# A nanobody against the loops of a family 43 glycosylhydrolase

An aspartate in a surface loop stands out at this site, offering both a charged side chain and a backbone for hydrogen bonding. It belongs to the target, a family 43 glycosylhydrolase from Alteromonadales, shown here by what may be a single domain.

Target sequence: MPVVKMVMAKVIEAPAIVYRDGYYYLFVSVGSCCRGVDSTYTIRFGRATQITGPYLDQNGVNMMNDGGSILDAGNTVWIGPSGQDLFGTGNIVRHAYDANDNGTPKLLISDLNWQNGWPKY

Starting nanobody: EVQLVESGGGLVQAGGSLRLSCAASGSISRIVKIGWYRQAPGKQRVVVASIVDNGDISYSNSVKGRFTISRDNAKNTVYLQMNSLKPEDTAVYYCWLLDFYVNSYWGQGTQVTVSS

The aspartate is target D66, met by binder R30, F100 and Y101. Elsewhere, CDR1 and CDR2 follow the target from I70 to T76, while CDR3 reaches target S32. Numbering is sequential along each chain and follows no antibody scheme. All structures and binding effects here are computed, not measured.

## The hydrogen bonds around target T76 and D66

Round 1 makes S58->K in CDR2, and predicted affinity falls sharply. The serine lies against target N75 and T76, hydrogen bonding to both backbone and side chain of T76. With lysine, the nanobody cannot be placed reliably. A long, charged chain probably cannot replace a hydroxyl at such close range.

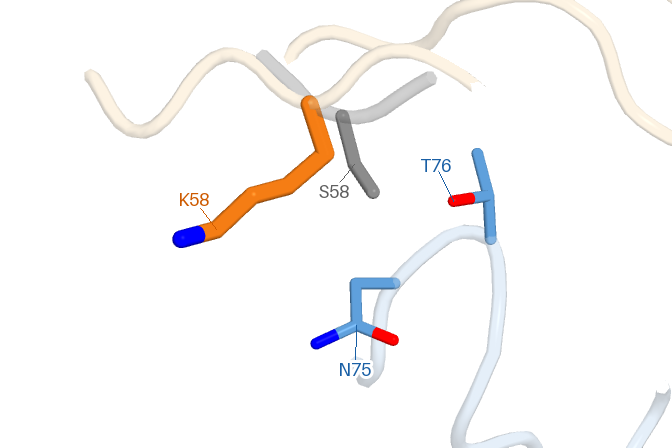
S58->K beside target N75 and T76, with the old side chain gray, the new one orange and target residues blue. The close-ups each come from a single predicted structure, whose polar contacts are dashed; a bond that most other predictions lack is treated as absent in the text.

Round 2 pairs S50->R in CDR2 with Y101->F in CDR3, giving a much poorer predicted binder. S50 only grazes target N75 and T76, whereas Y101 hydrogen bonds to target D66. No dependable complex emerges, and either the arginine's bulk or the missing tyrosine hydroxyl could be responsible.

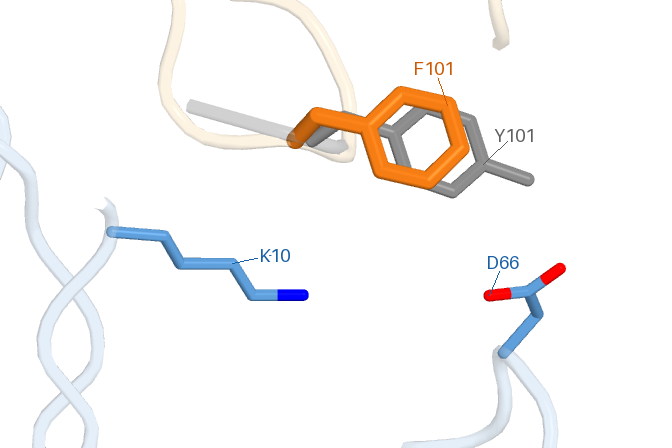
Y101->F near target K10 and D66, with the variant laid onto the parent's pose.

In round 3, the CDR1 substitutions R30->P and V32->Y are predicted to weaken binding greatly. In the parent, R30 bonds to the backbone of target D66 and V32 rests on target I70. The variant's placement is uncertain. Proline cannot donate that bond, and tyrosine may crowd I70.

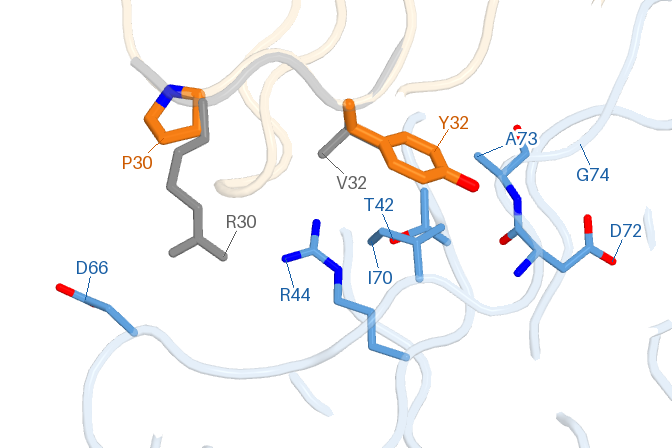
R30->P and V32->Y laid onto the parent's pose, near target R44, D66, I70 and A73.

Round 4 combines R30->L with N54->V in CDR2, and the modelled interaction gets far weaker, with no trustworthy pose. N54 only brushes target I70 and L71 here. Leucine's inability to bond to target D66 is a plausible cause, although the two substitutions are not separated.

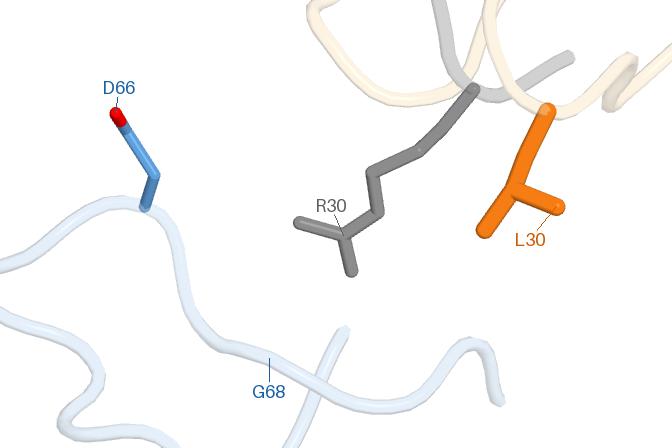
R30->L beside target D66 and G68.

## CDR2 along the stretch from target I70 to T76

Round 5 makes Y59->I, which is predicted to strengthen binding. The tyrosine's backbone hydrogen bond to target T76 gives way to a glancing contact, and binder S60 takes over from S58 in nestling against T76. The segment may sit more comfortably, but the contacts do not clearly explain the gain. This variant becomes the parent.

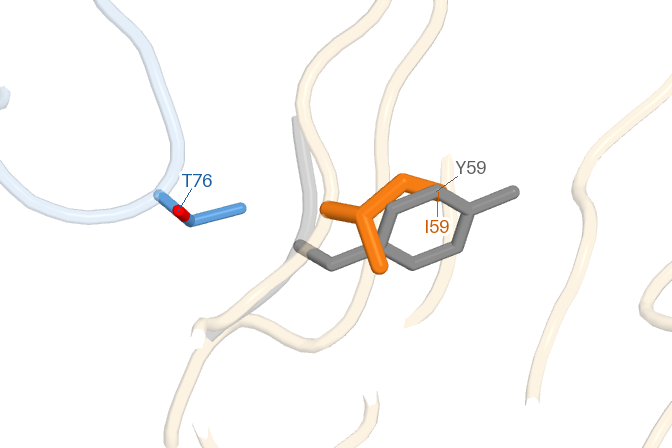
Y59->I beside target T76.

Round 6 introduces V52->L and N54->D, and predicted affinity is lower. Valine's close fit to target A73 loosens with leucine. N54, which in this parent leans on target I70 and bonds to its backbone, loses steady contact as aspartate. Binder Y101 also loses its bond to target D66, and new contacts, including a bond from binder Y37 to the backbone of target V37, apparently do not compensate.

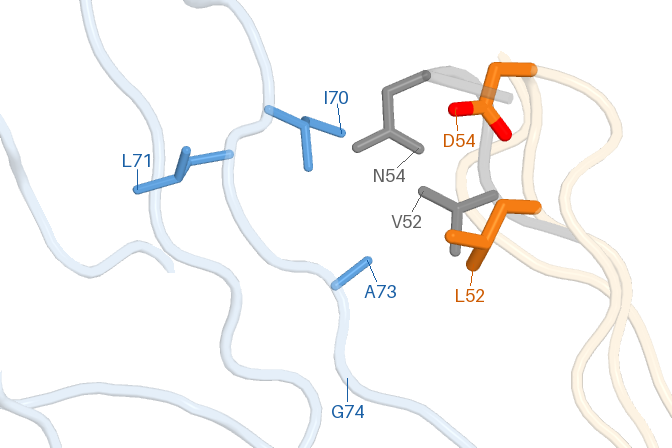
V52->L and N54->D near target I70, L71, A73 and G74.

## CDR3 at target S32

With V102->T and N103->K in round 7, predicted affinity rises. Threonine keeps valine's contacts with target K10, G31 and S32, adds target V30, and hydrogen bonds with both backbone and side chain of S32. A hydroxyl on a valine-sized frame seems to suit this polar spot. Binder position 103 loses its contact with target K5. Both substitutions pass into the new parent.

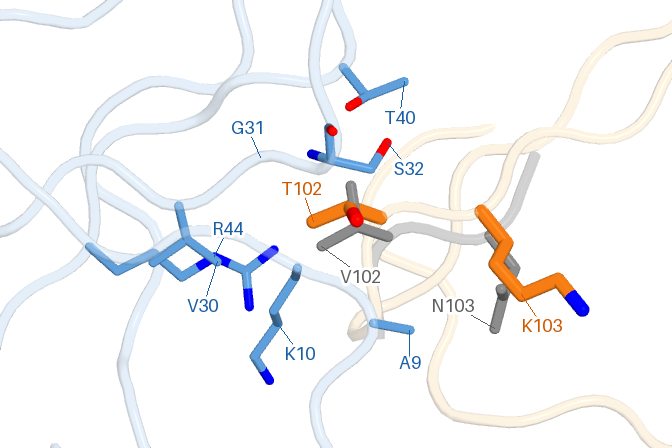
V102->T and N103->K with target K10, V30, G31 and S32.

Round 8 applies N54->D and T102->V, and the modelled interaction gets much weaker. Aspartate again lets go of target I70, and binder Y101 again loses its bond to target D66. Valine bonds to target S32 only through its own backbone. Each substitution removes a side-chain hydrogen bond donor, which may explain the loss.

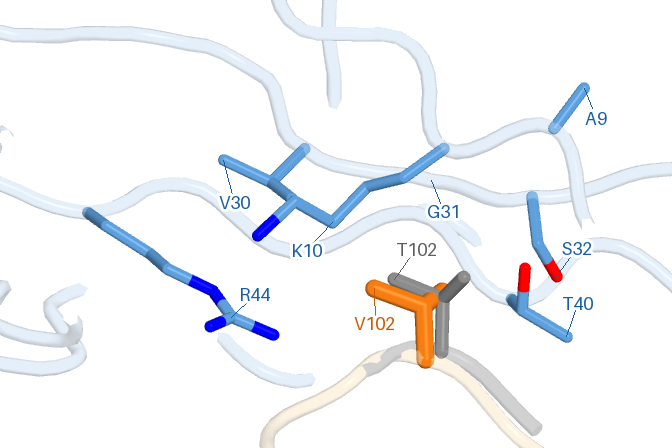
T102->V among target K10, V30, G31 and S32.

## Contacts at target A73, T40 and T76

Round 9 tries V52->P in CDR2, and predicted affinity drops steeply. Valine sits against target A73, whereas proline finds no lasting partner. Losing this small nonpolar contact probably matters, and the proline ring may also distort the binder's backbone.

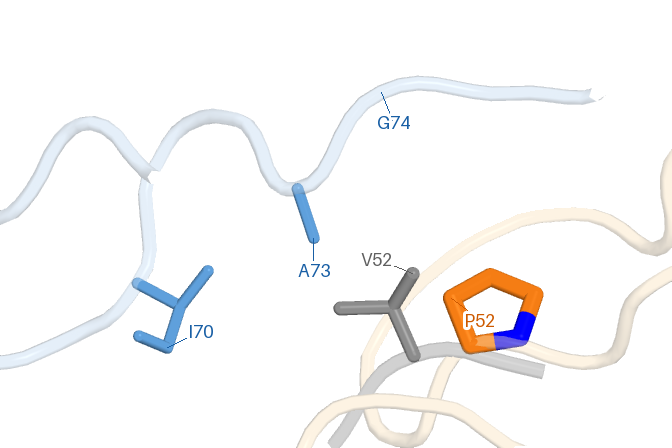
V52->P near target I70, A73 and G74.

Round 10 joins R30->L to L98->I in CDR3 and yields a far poorer predicted binder. The parent uses these positions to bond to target D66 and cover target T40, while the variant has no convincing placement. This echoes round 4, though isoleucine's different branching could also contribute.

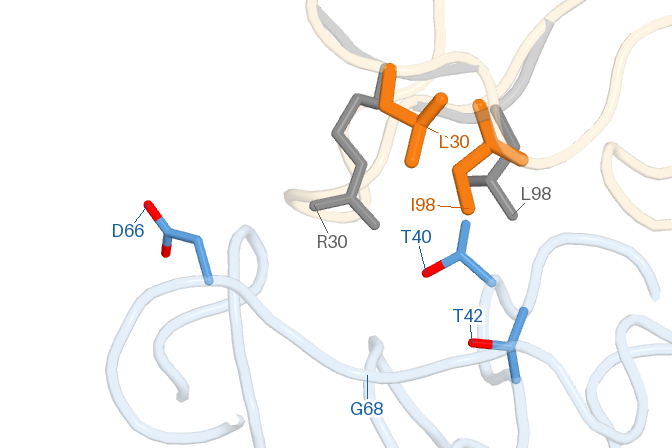
R30->L and L98->I with target T40, T42, D66 and G68.

In round 11, S58->D is predicted to weaken binding. Aspartate stays against target N75 but loses the serine's hydrogen bonds to target T76. A carboxylate can only accept hydrogen bonds, so the position may need serine's ability to donate, its small size, or both.

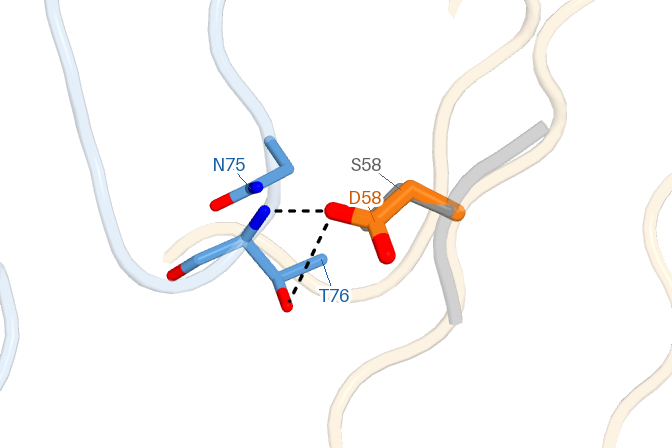
S58->D beside target N75 and T76.

## CDR1 against target I70

Round 12 makes V32->P, and predicted affinity is much lower. Proline still touches target I70, and binder K33 gains contact with target A73. However, binder N54 loses its bond to I70, and binder T102 loses its contact with target K10 and its backbone bond to target S32. The constrained loop appears to shift the wider interface.

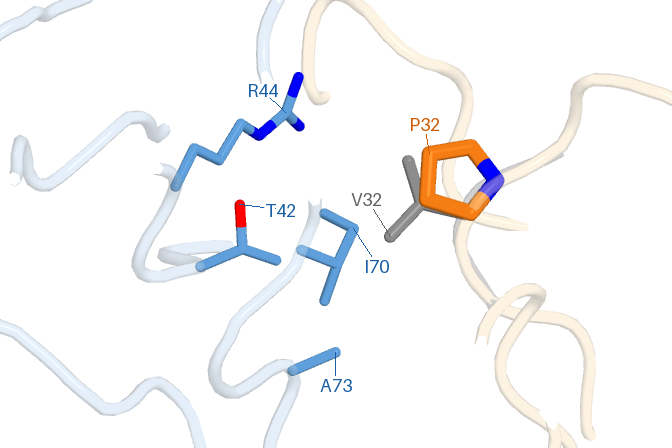
V32->P among target T42, R44, I70 and A73.

Round 13 brings V32->L together with L98->S, and the modelled interaction becomes far weaker. The original side chains rest on target I70 and T40 respectively, and the variant cannot be positioned with confidence. Crowding at the first site and lost nonpolar surface at the second are both plausible.

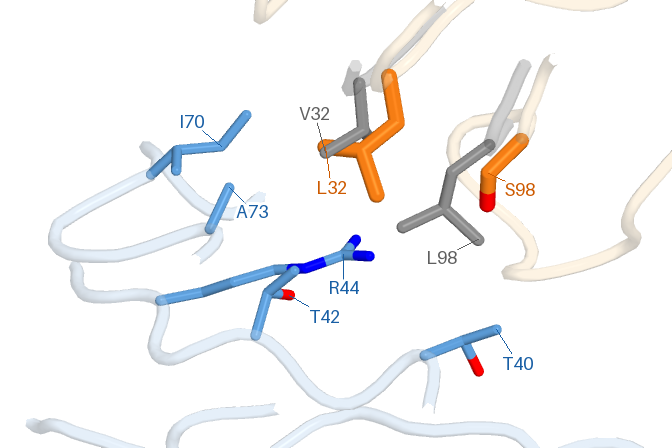
V32->L and L98->S near target T40, T42, R44 and I70.

V32->H alone, in round 14, is predicted to weaken binding severely. No reliable pose remains once a polar ring replaces the valine beside target I70. Together with the other variants here, this suggests a need for a compact hydrophobic residue without proline's backbone constraint.

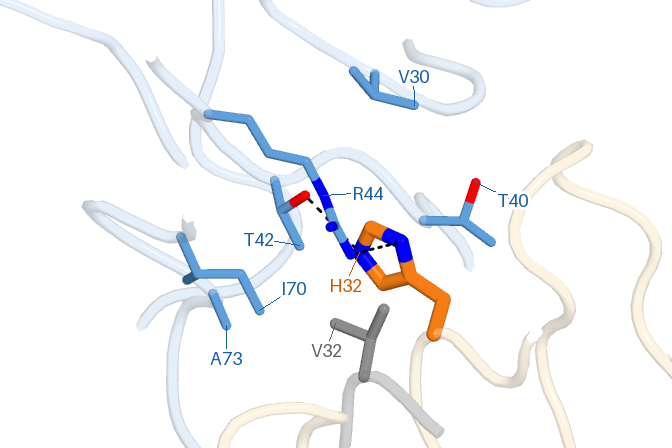
V32->H among target T42, R44, I70 and A73.

## The hydroxyl-bearing sites at target S32 and T76

Round 15 makes T102->V by itself, and predicted affinity falls. Valine remains against target K10, G31 and S32 and trades target V30 for T40, but the bonds to S32 vanish. Binder N54 gains a bond to the backbone of target L71. The result supports a role for the hydroxyl in round 7, and implies that N54->D adds to the larger loss in round 8.

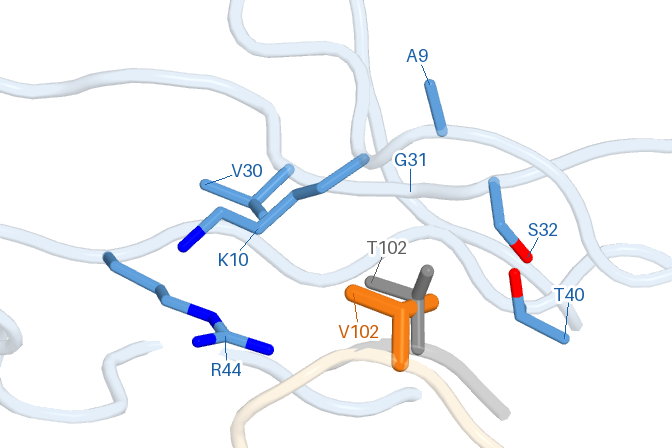
T102->V with target K10, G31, S32 and T40.

Round 16 tests T102->I, a much poorer predicted binder. Isoleucine touches the same target residues as threonine but makes no hydrogen bond to target S32. It fares worse than valine, perhaps because it adds bulk as well as removing the hydroxyl.

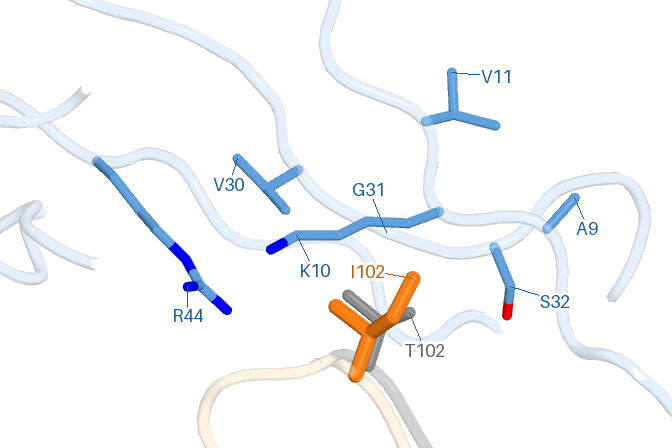
T102->I with target K10, V30, G31 and S32.

In round 17, I59->N in CDR2 lowers predicted affinity. Isoleucine scarcely meets target T76, whereas asparagine restores the backbone bond seen with tyrosine. Both residues that make this bond fare worse than isoleucine, so the preference may arise from the binder's own local shape.

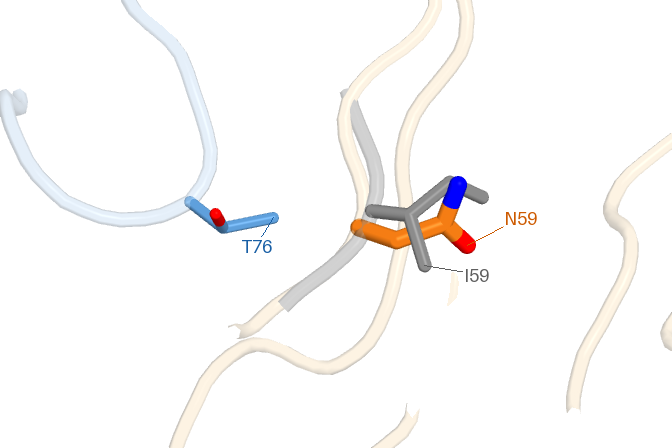
I59->N beside target T76.

Round 18 combines R30->Y with I59->Q, and predicted affinity falls a long way. The arginine that bonds to target D66 and the isoleucine near target T76 are both gone, and the binding mode is unresolved. Either loss could contribute.

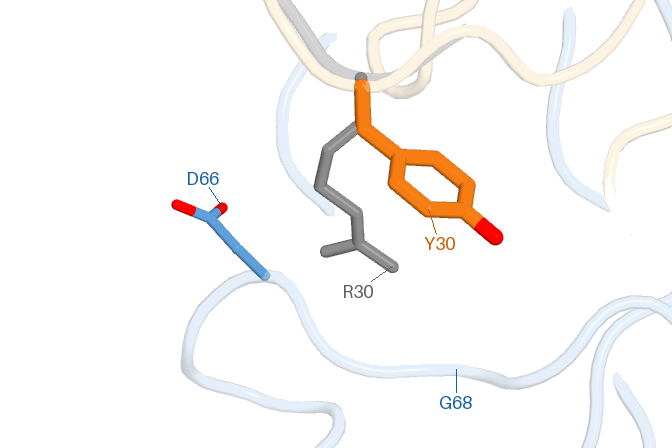
R30->Y beside target D66 and G68.

Round 19 makes D56->E and S58->T in CDR2, and the modelled interaction is far weaker. Glutamate gives up a faint contact with target L71. Threonine stays beside target N75 but, despite its hydroxyl, makes no bond to target T76. Its extra methyl may misalign that hydroxyl, though the glutamate could share the blame.

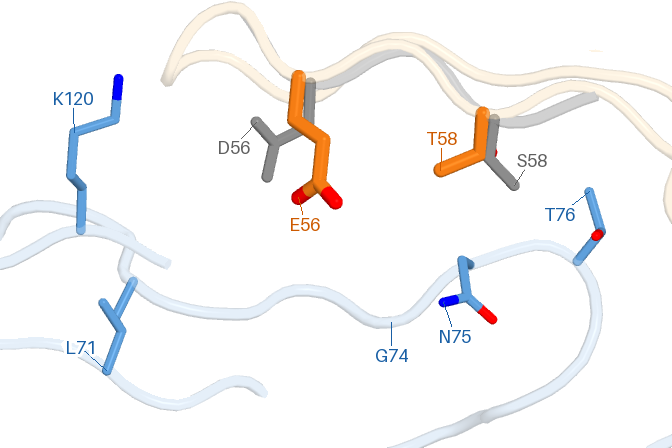
D56->E and S58->T near target L71, G74, N75 and T76.

## The interface as a whole

The best design is the parent formed in round 7, carrying Y59->I, V102->T and N103->K. It is a far better predicted binder than the starting nanobody, and its interface is modelled with moderate confidence.

Final nanobody: EVQLVESGGGLVQAGGSLRLSCAASGSISRIVKIGWYRQAPGKQRVVVASIVDNGDISISNSVKGRFTISRDNAKNTVYLQMNSLKPEDTAVYYCWLLDFYTKSYWGQGTQVTVSS

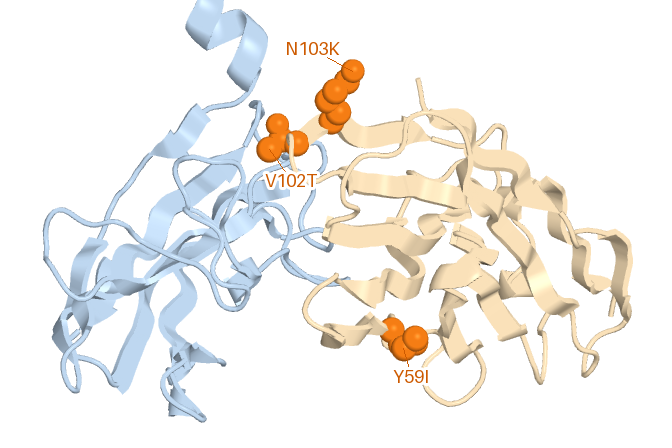
The final complex, with the target pale blue, the binder pale orange and side chains that differ from the start as orange spheres.

The predictions favor small, precisely placed polar groups on the binder: threonine at 102 for target S32, serine at 58 for target T76 and, less directly shown, asparagine at 54 for the backbone of target I70. They favor compact valines at 32 and 52, against target I70 and A73, and isoleucine at 59 despite its slight contact. Binder R30, F100 and Y101 surround target D66, and binder L98 covers target T40. These look worth keeping, although F100 is never varied and the others change only alongside a second substitution.

The predictions disfavor proline at 32 or 52, larger side chains at 32, charge at 58 and probably at 54, and purely hydrophobic residues at 102. In the models, this target prefers side chains that fit closely and preserve the hydrogen bonds to its backbone and hydroxyls.